Researcher: The site on this anti-sigma factor antagonist is mostly helical, with leucines and alanines lying among serines and charged residues. How does a nanobody cover the greasy parts while satisfying the polar groups beside them?
The target sequence is: MPELSHSDIPLHTQALDVRTQRRGQTVIVKVHGEIDLSTGGGLERELRQALAATQPPHPLVADLSEVSFIGSSGLAVLLEVSRIAEEKGTQLRVVSARRAVRRPVEAAGLQGALRLHPTLESALTDTV
The starting nanobody is: QVQLVESGGGLVQAGGSLRLSCAASGATGDIFLMTWFRQAPGKEREFVAAVLLRSGWATYLPSVKGRFTISRDNAKNTVYLQMSSLKPEDTAVYYCGGRPRSNNDPDNMYSYWGQGTQVTVSS

Predicted structure:
Amino acid sequence: MPELSHSDIPLHTQALDVRTQRRGQTVIVKVHGEIDLSTGGGLERELRQALAATQPPHPLVADLSEVSFIGSSGLAVLLEVSRIAEEKGTQLRVVSARRAVRRPVEAAGLQGALRLHPTLESALTDTV
Amino acid sequence: QVQLVESGGGLVQAGGSLRLSCAASGATGDIFLMTWFRQAPGKEREFVAAVLLRSGWATYLPSVKGRFTISRDNAKNTVYLQMSSLKPEDTAVYYCGGRPRSNNDPDNMYSYWGQGTQVTVSS
């Protein structure tokens, strides 16, 4: 590919925005945009980095409340991160009340595997 | 493109065991999740168990947890369902399904399905 202009920043900033923050001992990864095949790898890297910074038994929280679409690649990322969290003695908690996120989890039969919370508050007030 | 073929079904007495296999062929490298579903006559299709192909992580329908084990052998492109302590209510046609990473349909079923294999548990 020819060199992009300096106003054409990495593709992830156009489709997916990921920001990591802390509230107390809990690491929160806020995600905005669409999670698909092109953005899933970047999301996985960010979540794995955040999980490495997470001190068990405190959870990692993926705040997807501003995510408008999640495809199979996004589900694969969430499931893999959830498994790694369990191996570390903690958990991944996922925040979304949107049908766009809940429906794919339910359609795949995975509601027992992913801990979905309707609000960030509920994910943060859950006990370890 | 991708074919899924179930085998291992049959007639077994209550308390017995069976191992179902789902052999995948074709362009299978994009599939990340394999699932067993079942359907008894007059009933809705029911999730049974799923496995992440990369890690081997699995999840189960509560009523089969502890009796059924899903596993995979990536070298053979095959997923198994080991069923033990079988009950008459486990009688159904068992289907395997595969979900590729490239599937962007958030509401729809797995992209690939097998033909099903009959399991009949008699008392």

Modeller: That is the problem each mutation faces. All the structures and binding outcomes here are predicted, not measured. Numbering runs sequentially along each chain, without an antibody scheme.

Researcher: The first candidate puts tyrosine in place of the nanobody's Phe32, aspartate in place of Asn104 and alanine in place of Asp107. How does it fare?

Modeller: It ranks far lower than the start, with no reliable binding pose. Phe32, in CDR1, lay against the target's Ser72 and Ala76. In CDR3, Asn104 met target Phe69, and Asp107 grazed target Arg103. A buried hydroxyl or the shifted charge could be costly, but the three mutations cannot be separated.

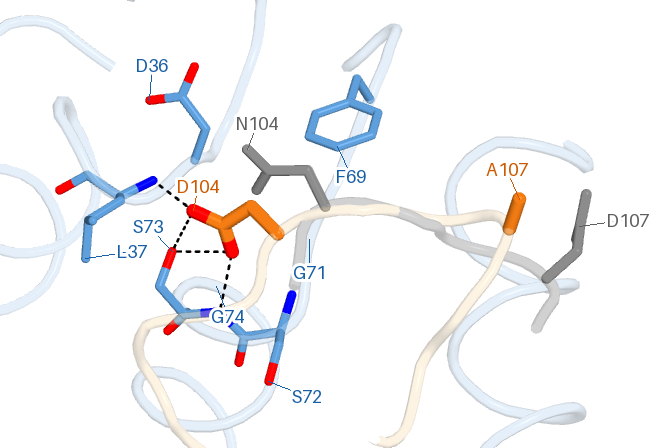
Aspartate in place of Asn104 and alanine in place of Asp107, near target Phe69, Gly71 and Ser72, with old side chains gray, new ones orange and target residues blue. The close-ups each come from a single predicted structure, whose polar contacts are dashed; the description keeps to bonds found in a majority of the models.

Researcher: What about proline in place of Arg101 and aspartate in place of Ser102, in CDR3?

Modeller: The predicted effect is strongly negative, and the pose becomes uncertain. Arg101 made a backbone-to-backbone hydrogen bond with target Ser73, while Ser102 had no steady contact. Proline lacks an amide hydrogen and restricts the loop, which might disrupt that pairing, though the aspartate may also contribute.

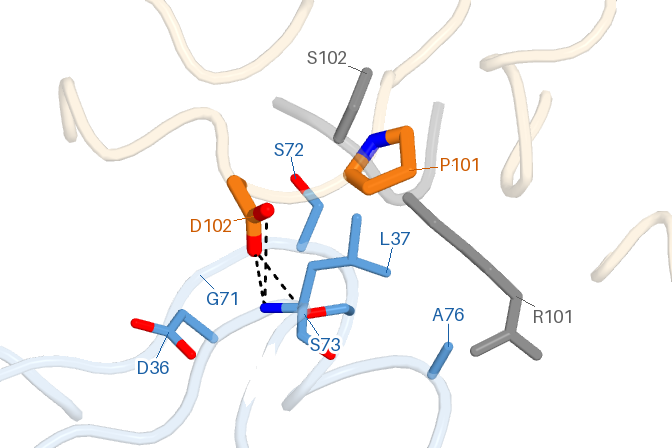
Proline in place of Arg101 and aspartate in place of Ser102, near target Leu37, Ser72 and Ser73.

Researcher: And threonine in place of Pro100, serine in place of Asn103 and tyrosine in place of Asn104?

Modeller: That ranks about level, so the start remains the current lead. Thr100 keeps proline's backbone hydrogen bond to target Ser72. Ser103 loses asparagine's bonds to that serine, and Tyr104 only skims the target's Asp36 and Phe69. This stretch of CDR3 seems fairly tolerant.

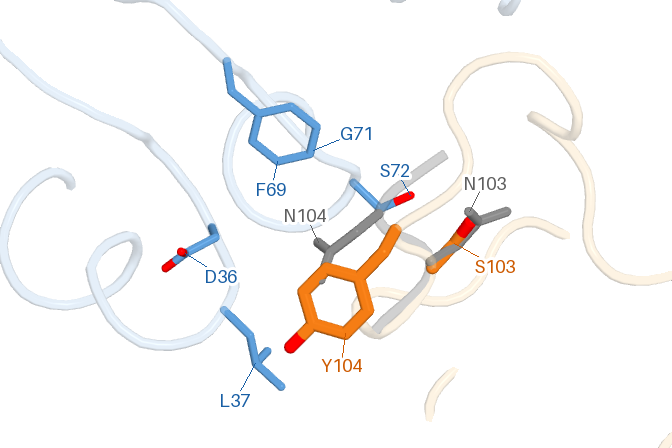
Tyrosine in place of Asn104 and serine in place of Asn103, near target Asp36, Phe69 and Ser72.

Researcher: Suppose we have threonine in place of Leu33 and leucine in place of Tyr110?

Modeller: It scores far below the current lead and has no dependable pose. Leu33, in CDR1, rested on target Leu110. Tyr110, in CDR3, covered target Ala108 and hydrogen-bonded to its backbone. Both replacements are smaller, so lost nonpolar coverage at either spot is a plausible cause.

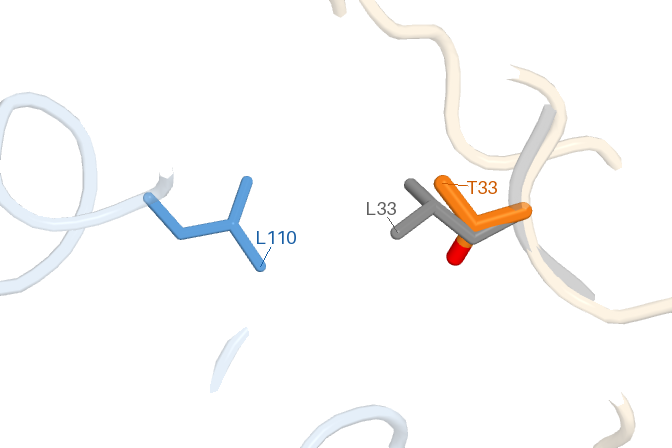
Threonine in place of Leu33, overlaid on the earlier design's pose beside target Leu110.

Researcher: What does serine in place of Phe32 do alone?

Modeller: The modelled interaction gets much weaker, with no convincing placement on the target. Serine is too small and polar to replace a ring lying across the target's Ser72 and Ala76, which suggests that this covering matters.

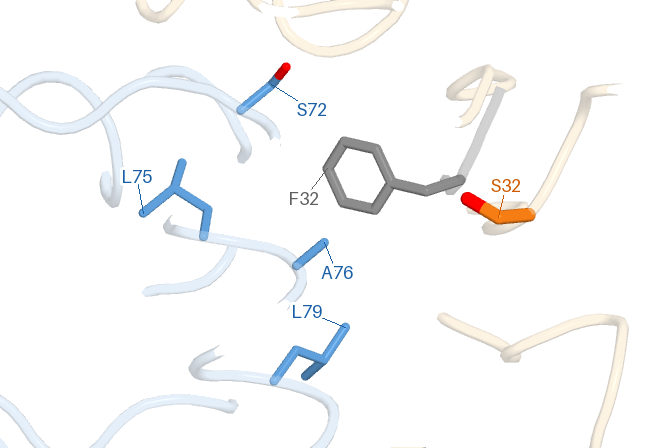
Serine in place of Phe32, with target Ser72, Leu75, Ala76 and Leu79.

Researcher: And phenylalanine in place of Leu52, in CDR2?

Modeller: It is a far poorer predicted binder, without a settled pose. Leu52 sat against target Leu79. Phenylalanine is also hydrophobic, so the likely trouble is shape: a broad, rigid ring may not fit where a branched chain does.

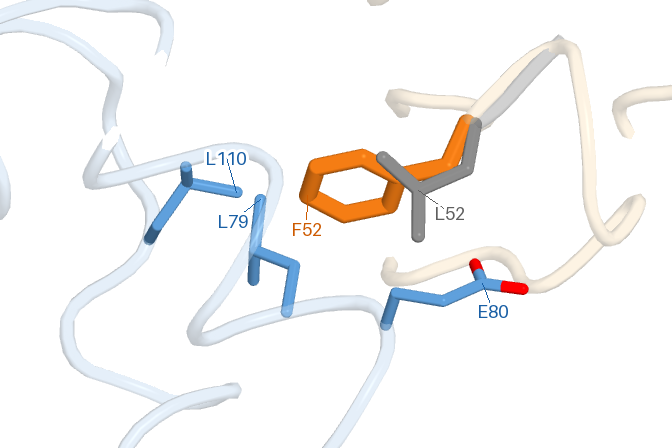
Phenylalanine in place of Leu52, overlaid on the earlier design's pose near target Leu79, Glu80 and Leu110.

Researcher: Take histidine in place of Arg101, tyrosine in place of Asn103 and phenylalanine in place of Tyr110. What happens?

Modeller: The predicted effect is positive, and this becomes the current lead. His101 preserves the backbone pairing with target Ser73. Tyr103 gives up asparagine's bonds to target Ser72 and just brushes Gly71 beside it. Phe110 loses the hydrogen bond to target Ala108 and touches it only lightly. These thinner contacts do not explain the gain.

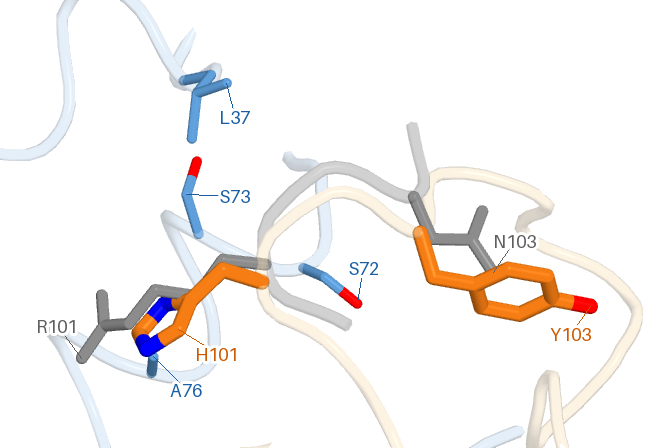
Histidine in place of Arg101 and tyrosine in place of Asn103, near target Leu37, Ser72 and Ser73.

Researcher: From there, how about tryptophan in place of Leu52 and histidine in place of Arg99?

Modeller: The candidate ranks far lower, and no trustworthy pose emerges. Leu52 had met target Leu79, and Arg99, in CDR3, had hydrogen-bonded to target Ser72. Crowding at binder position 52 would fit the phenylalanine result, but the histidine could share the blame.

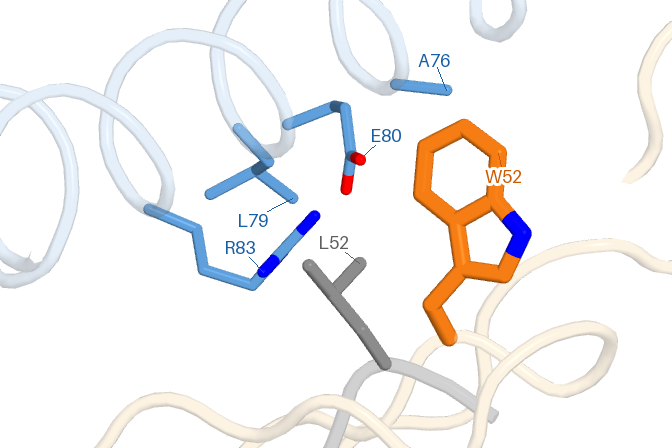
Tryptophan in place of Leu52, with target Ala76, Leu79, Glu80 and Arg83.

Researcher: What of tyrosine in place of Leu33?

Modeller: It scores far below the current lead, with the pose unresolved. Leu33 now spans the target's Leu79 and Leu110. A bulky ring with a polar tip probably suits that oily space badly.

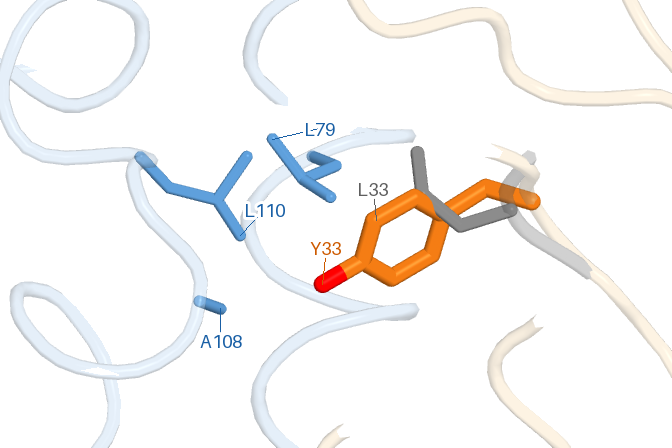
Tyrosine in place of Leu33, overlaid on the earlier design's pose near target Leu79, Ala108 and Leu110.

Researcher: And aspartate in place of Trp57, in CDR2?

Modeller: The predicted effect is heavily negative, leaving no credible pose. Trp57 lay along the target's Arg83 and Glu86 and hydrogen-bonded to the glutamate. Aspartate removes both the broad surface and the donor, and may be repelled by that glutamate.

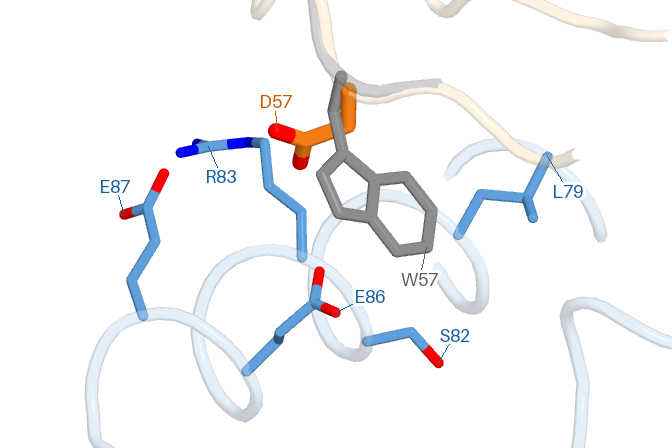
Aspartate in place of Trp57, overlaid on the earlier design's pose near target Leu79, Arg83 and Glu86.

Researcher: What follows from methionine in place of Arg99 and tyrosine in place of His101?

Modeller: The modelled interaction gets stronger, and both mutations enter the current lead. Met99 trades arginine's hydrogen bond for packing against the target's Ser72, Leu75 and Ala108. Tyr101 keeps the backbone pairing with target Ser73, adds a backbone bond to Ser72, and covers Leu37, Ser73 and Ala76. The binder's Phe110 also settles onto target Ala108. Fuller nonpolar coverage is the likely benefit, though neither mutation can claim it alone.

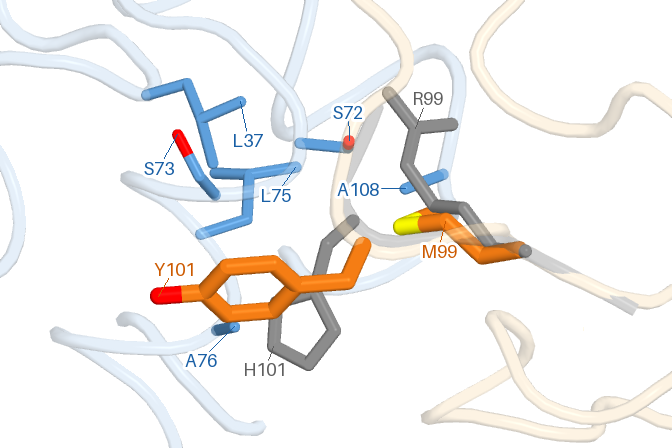
Tyrosine in place of His101 and methionine in place of Arg99, among target Leu37, Ser72, Ser73, Leu75, Ala76 and Ala108.

Researcher: What if serine stands in place of Tyr101?

Modeller: That is a poorer predicted binder. Ser101 only grazes the target's Leu37, Ser72 and Ser73, and the binder's Trp57 loses contact with target Ser82. The backbone bonds disappear along with the packing, so the ring may help hold the loop where those bonds can form.

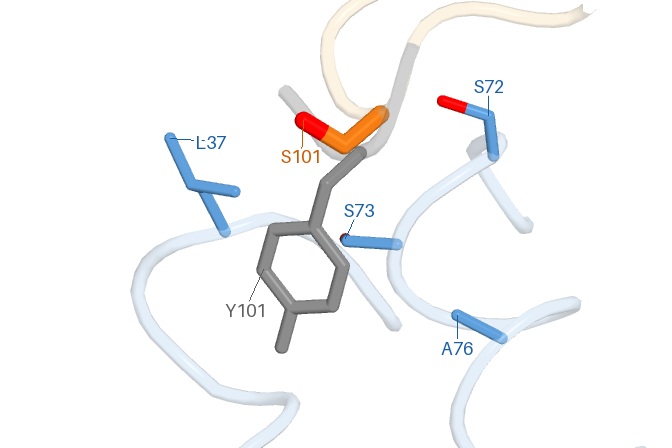
Serine in place of Tyr101, with target Leu37, Ser72, Ser73 and Ala76.

Researcher: And asparagine in place of Tyr103, restoring the starting residue?

Modeller: It ranks higher and becomes the current lead. By this stage Tyr103 makes backbone hydrogen bonds with target Ser72, and Asn103 makes the same ones. Elsewhere, the binder's Trp57 gains contact with target Leu79, while its Ser102 leaves target Leu37. The local contacts offer no clear explanation, although asparagine may suit the loop's shape better.

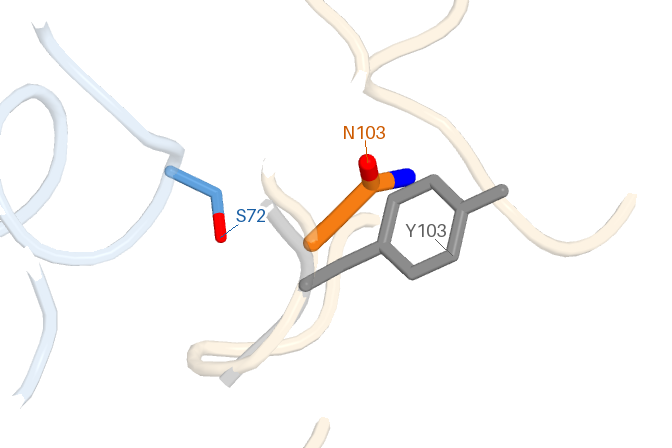
Asparagine in place of Tyr103, beside target Ser72.

Researcher: How does tyrosine in place of Trp57 compare?

Modeller: It scores far below. Tryptophan covers the target's Leu79, Ser82, Arg83 and Glu86, whereas tyrosine reaches only the last two and makes no hydrogen bond to Glu86. The binder's Met99 gains target Ala108, but its Tyr101 loses the bond to target Ser72 and its Met109 leaves Gly71. A single ring seems too small for this stretch of helix.

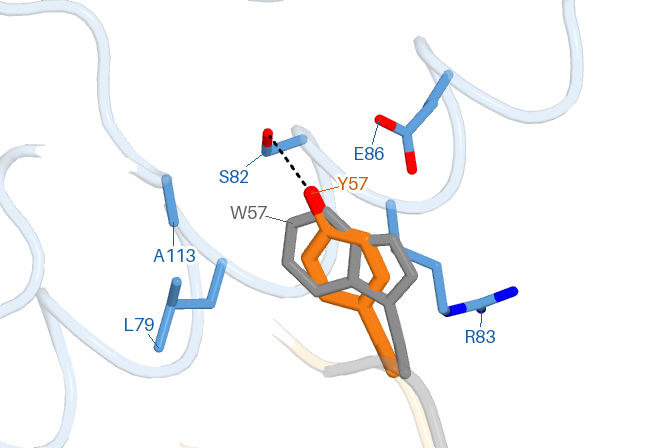
Tyrosine in place of Trp57, with target Leu79, Ser82, Arg83 and Glu86.

Researcher: And arginine in place of Trp57?

Modeller: The modelled interaction gets much weaker. Arg57 forms a salt bridge with target Glu86 and hydrogen bonds to Ser82 and the Ala113 backbone, but tryptophan's packing is gone. Despite new contacts for the binder's Met99 and Pro106, its Leu33 leaves target Leu79, Met99 leaves Leu75, and Tyr101 loses its bond to Ser72. Exposed polar bonds compete with water, and apparently cannot repay the lost burial.

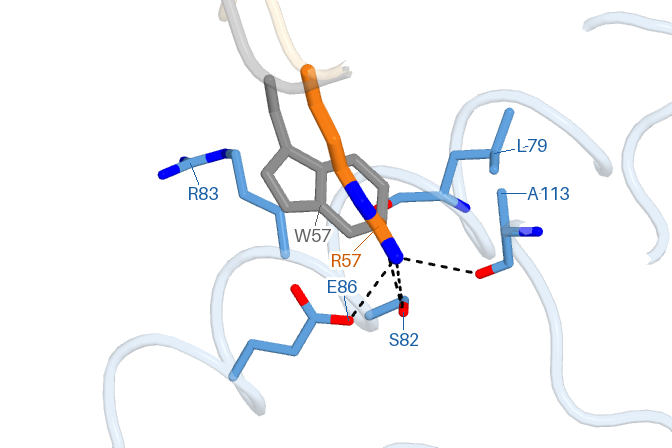
Arginine in place of Trp57, with target Leu79, Ser82, Glu86 and Ala113.

Researcher: What about arginine in place of Trp57 together with leucine in place of Met109 and tyrosine in place of Phe110?

Modeller: This ranks lower than the current lead, though less severely than arginine alone. Arg57 again pairs with target Glu86, bonds to Ser82 and the Leu79 backbone, and leans on Arg83. Leu109 keeps methionine's contacts with the target's Gly71, Ser72 and Pro104 but misses Leu75. Tyr110 adds a hydrogen bond to the target's Ala108 backbone. The two CDR3 mutations may partly offset losing tryptophan, but their shares are unknown.

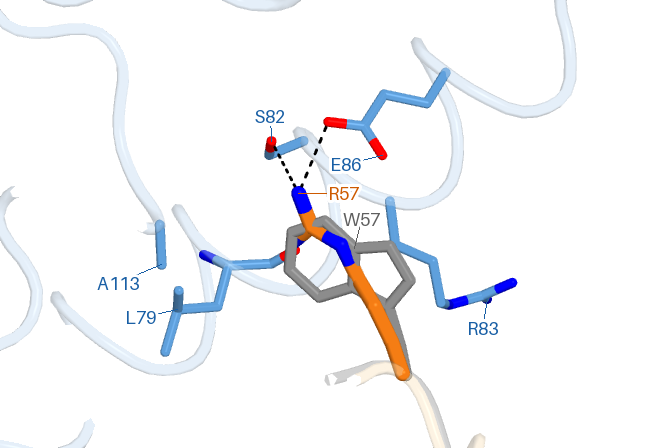
Arginine in place of Trp57, near target Leu79, Ser82, Arg83 and Glu86.

Researcher: And proline in place of Ser55 with phenylalanine in place of Tyr101?

Modeller: The predicted effect is strongly negative. Pro55, in CDR2, touches target Arg83 as serine did. Phe101 keeps the backbone bonds to the target's Ser72 and Ser73 and lies on Leu37, Ser73 and Ala76. The binder's Trp57 does lose target Ser82, but the contacts hardly account for such a drop. Proline might strain CDR2, or the tyrosine hydroxyl might matter.

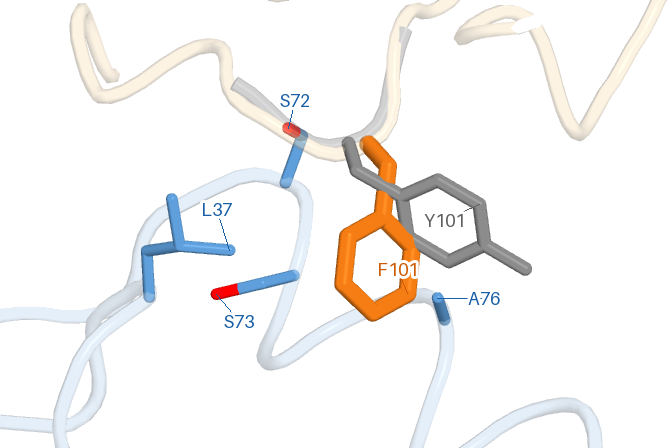
Phenylalanine in place of Tyr101, with target Leu37, Ser72, Ser73 and Ala76.

Researcher: What does tyrosine in place of Asn104 do alone?

Modeller: The ranking is essentially unchanged, and asparagine stays. Tyr104 adds target Asp36 to the existing Phe69 contact, and the binder's Asp107 comes against target Arg103. Extra contact here seems to bring little.

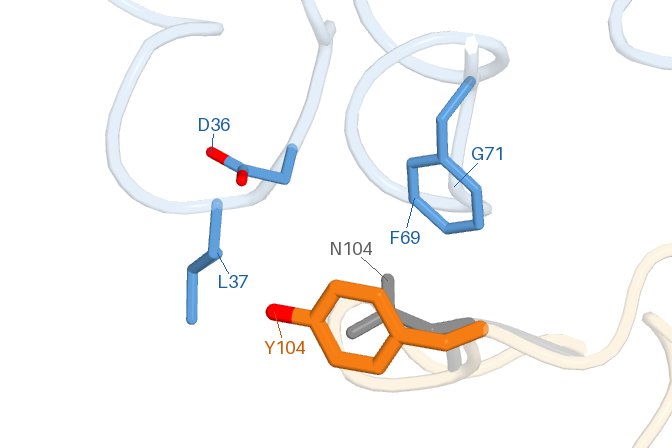
Tyrosine in place of Asn104, with target Asp36, Leu37, Phe69 and Gly71.

Researcher: Which design comes out best overall?

Modeller: The one with methionine in place of Arg99, tyrosine in place of Arg101 and phenylalanine in place of Tyr110. It ranks far higher than the start, and its interface is predicted with confidence.
Its sequence is: QVQLVESGGGLVQAGGSLRLSCAASGATGDIFLMTWFRQAPGKEREFVAAVLLRSGWATYLPSVKGRFTISRDNAKNTVYLQMSSLKPEDTAVYYCGGMPYSNNDPDNMFSYWGQGTQVTVSS

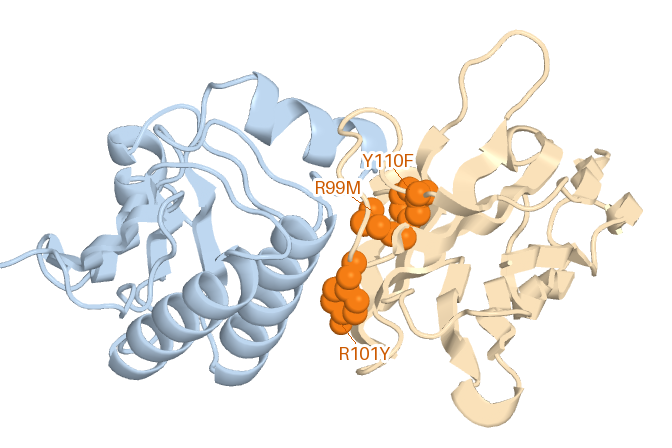
The final complex, with the target pale blue, the binder pale orange and side chains that differ from the start as orange spheres.

Researcher: So what does this target want from a binder?

Modeller: The predictions favor closely fitted nonpolar coverage around a few backbone hydrogen bonds. On the binder, they favor tryptophan at 57, spanning the target's helix from Leu79 to Glu86, leucines at 33 and 52 against target Leu79, and phenylalanine at 32 over target Ala76.

In CDR3, the favored arrangement has Met99 and Met109 reaching target Leu75, Phe110 on target Ala108, and Tyr101 over target Ala76, though only that tyrosine is examined singly. The binder's Pro100, Tyr101 and Asn103 supply backbone bonds to the target's Ser72 and Ser73, while position 104 has some latitude.

The predictions argue against aromatic rings at binder positions 33 and 52, serine at 32 or 101, and trading Trp57 for a smaller ring or a charge, even one that makes a salt bridge. Prolines at 55 and 101 are suspect too, although each appears only alongside another mutation.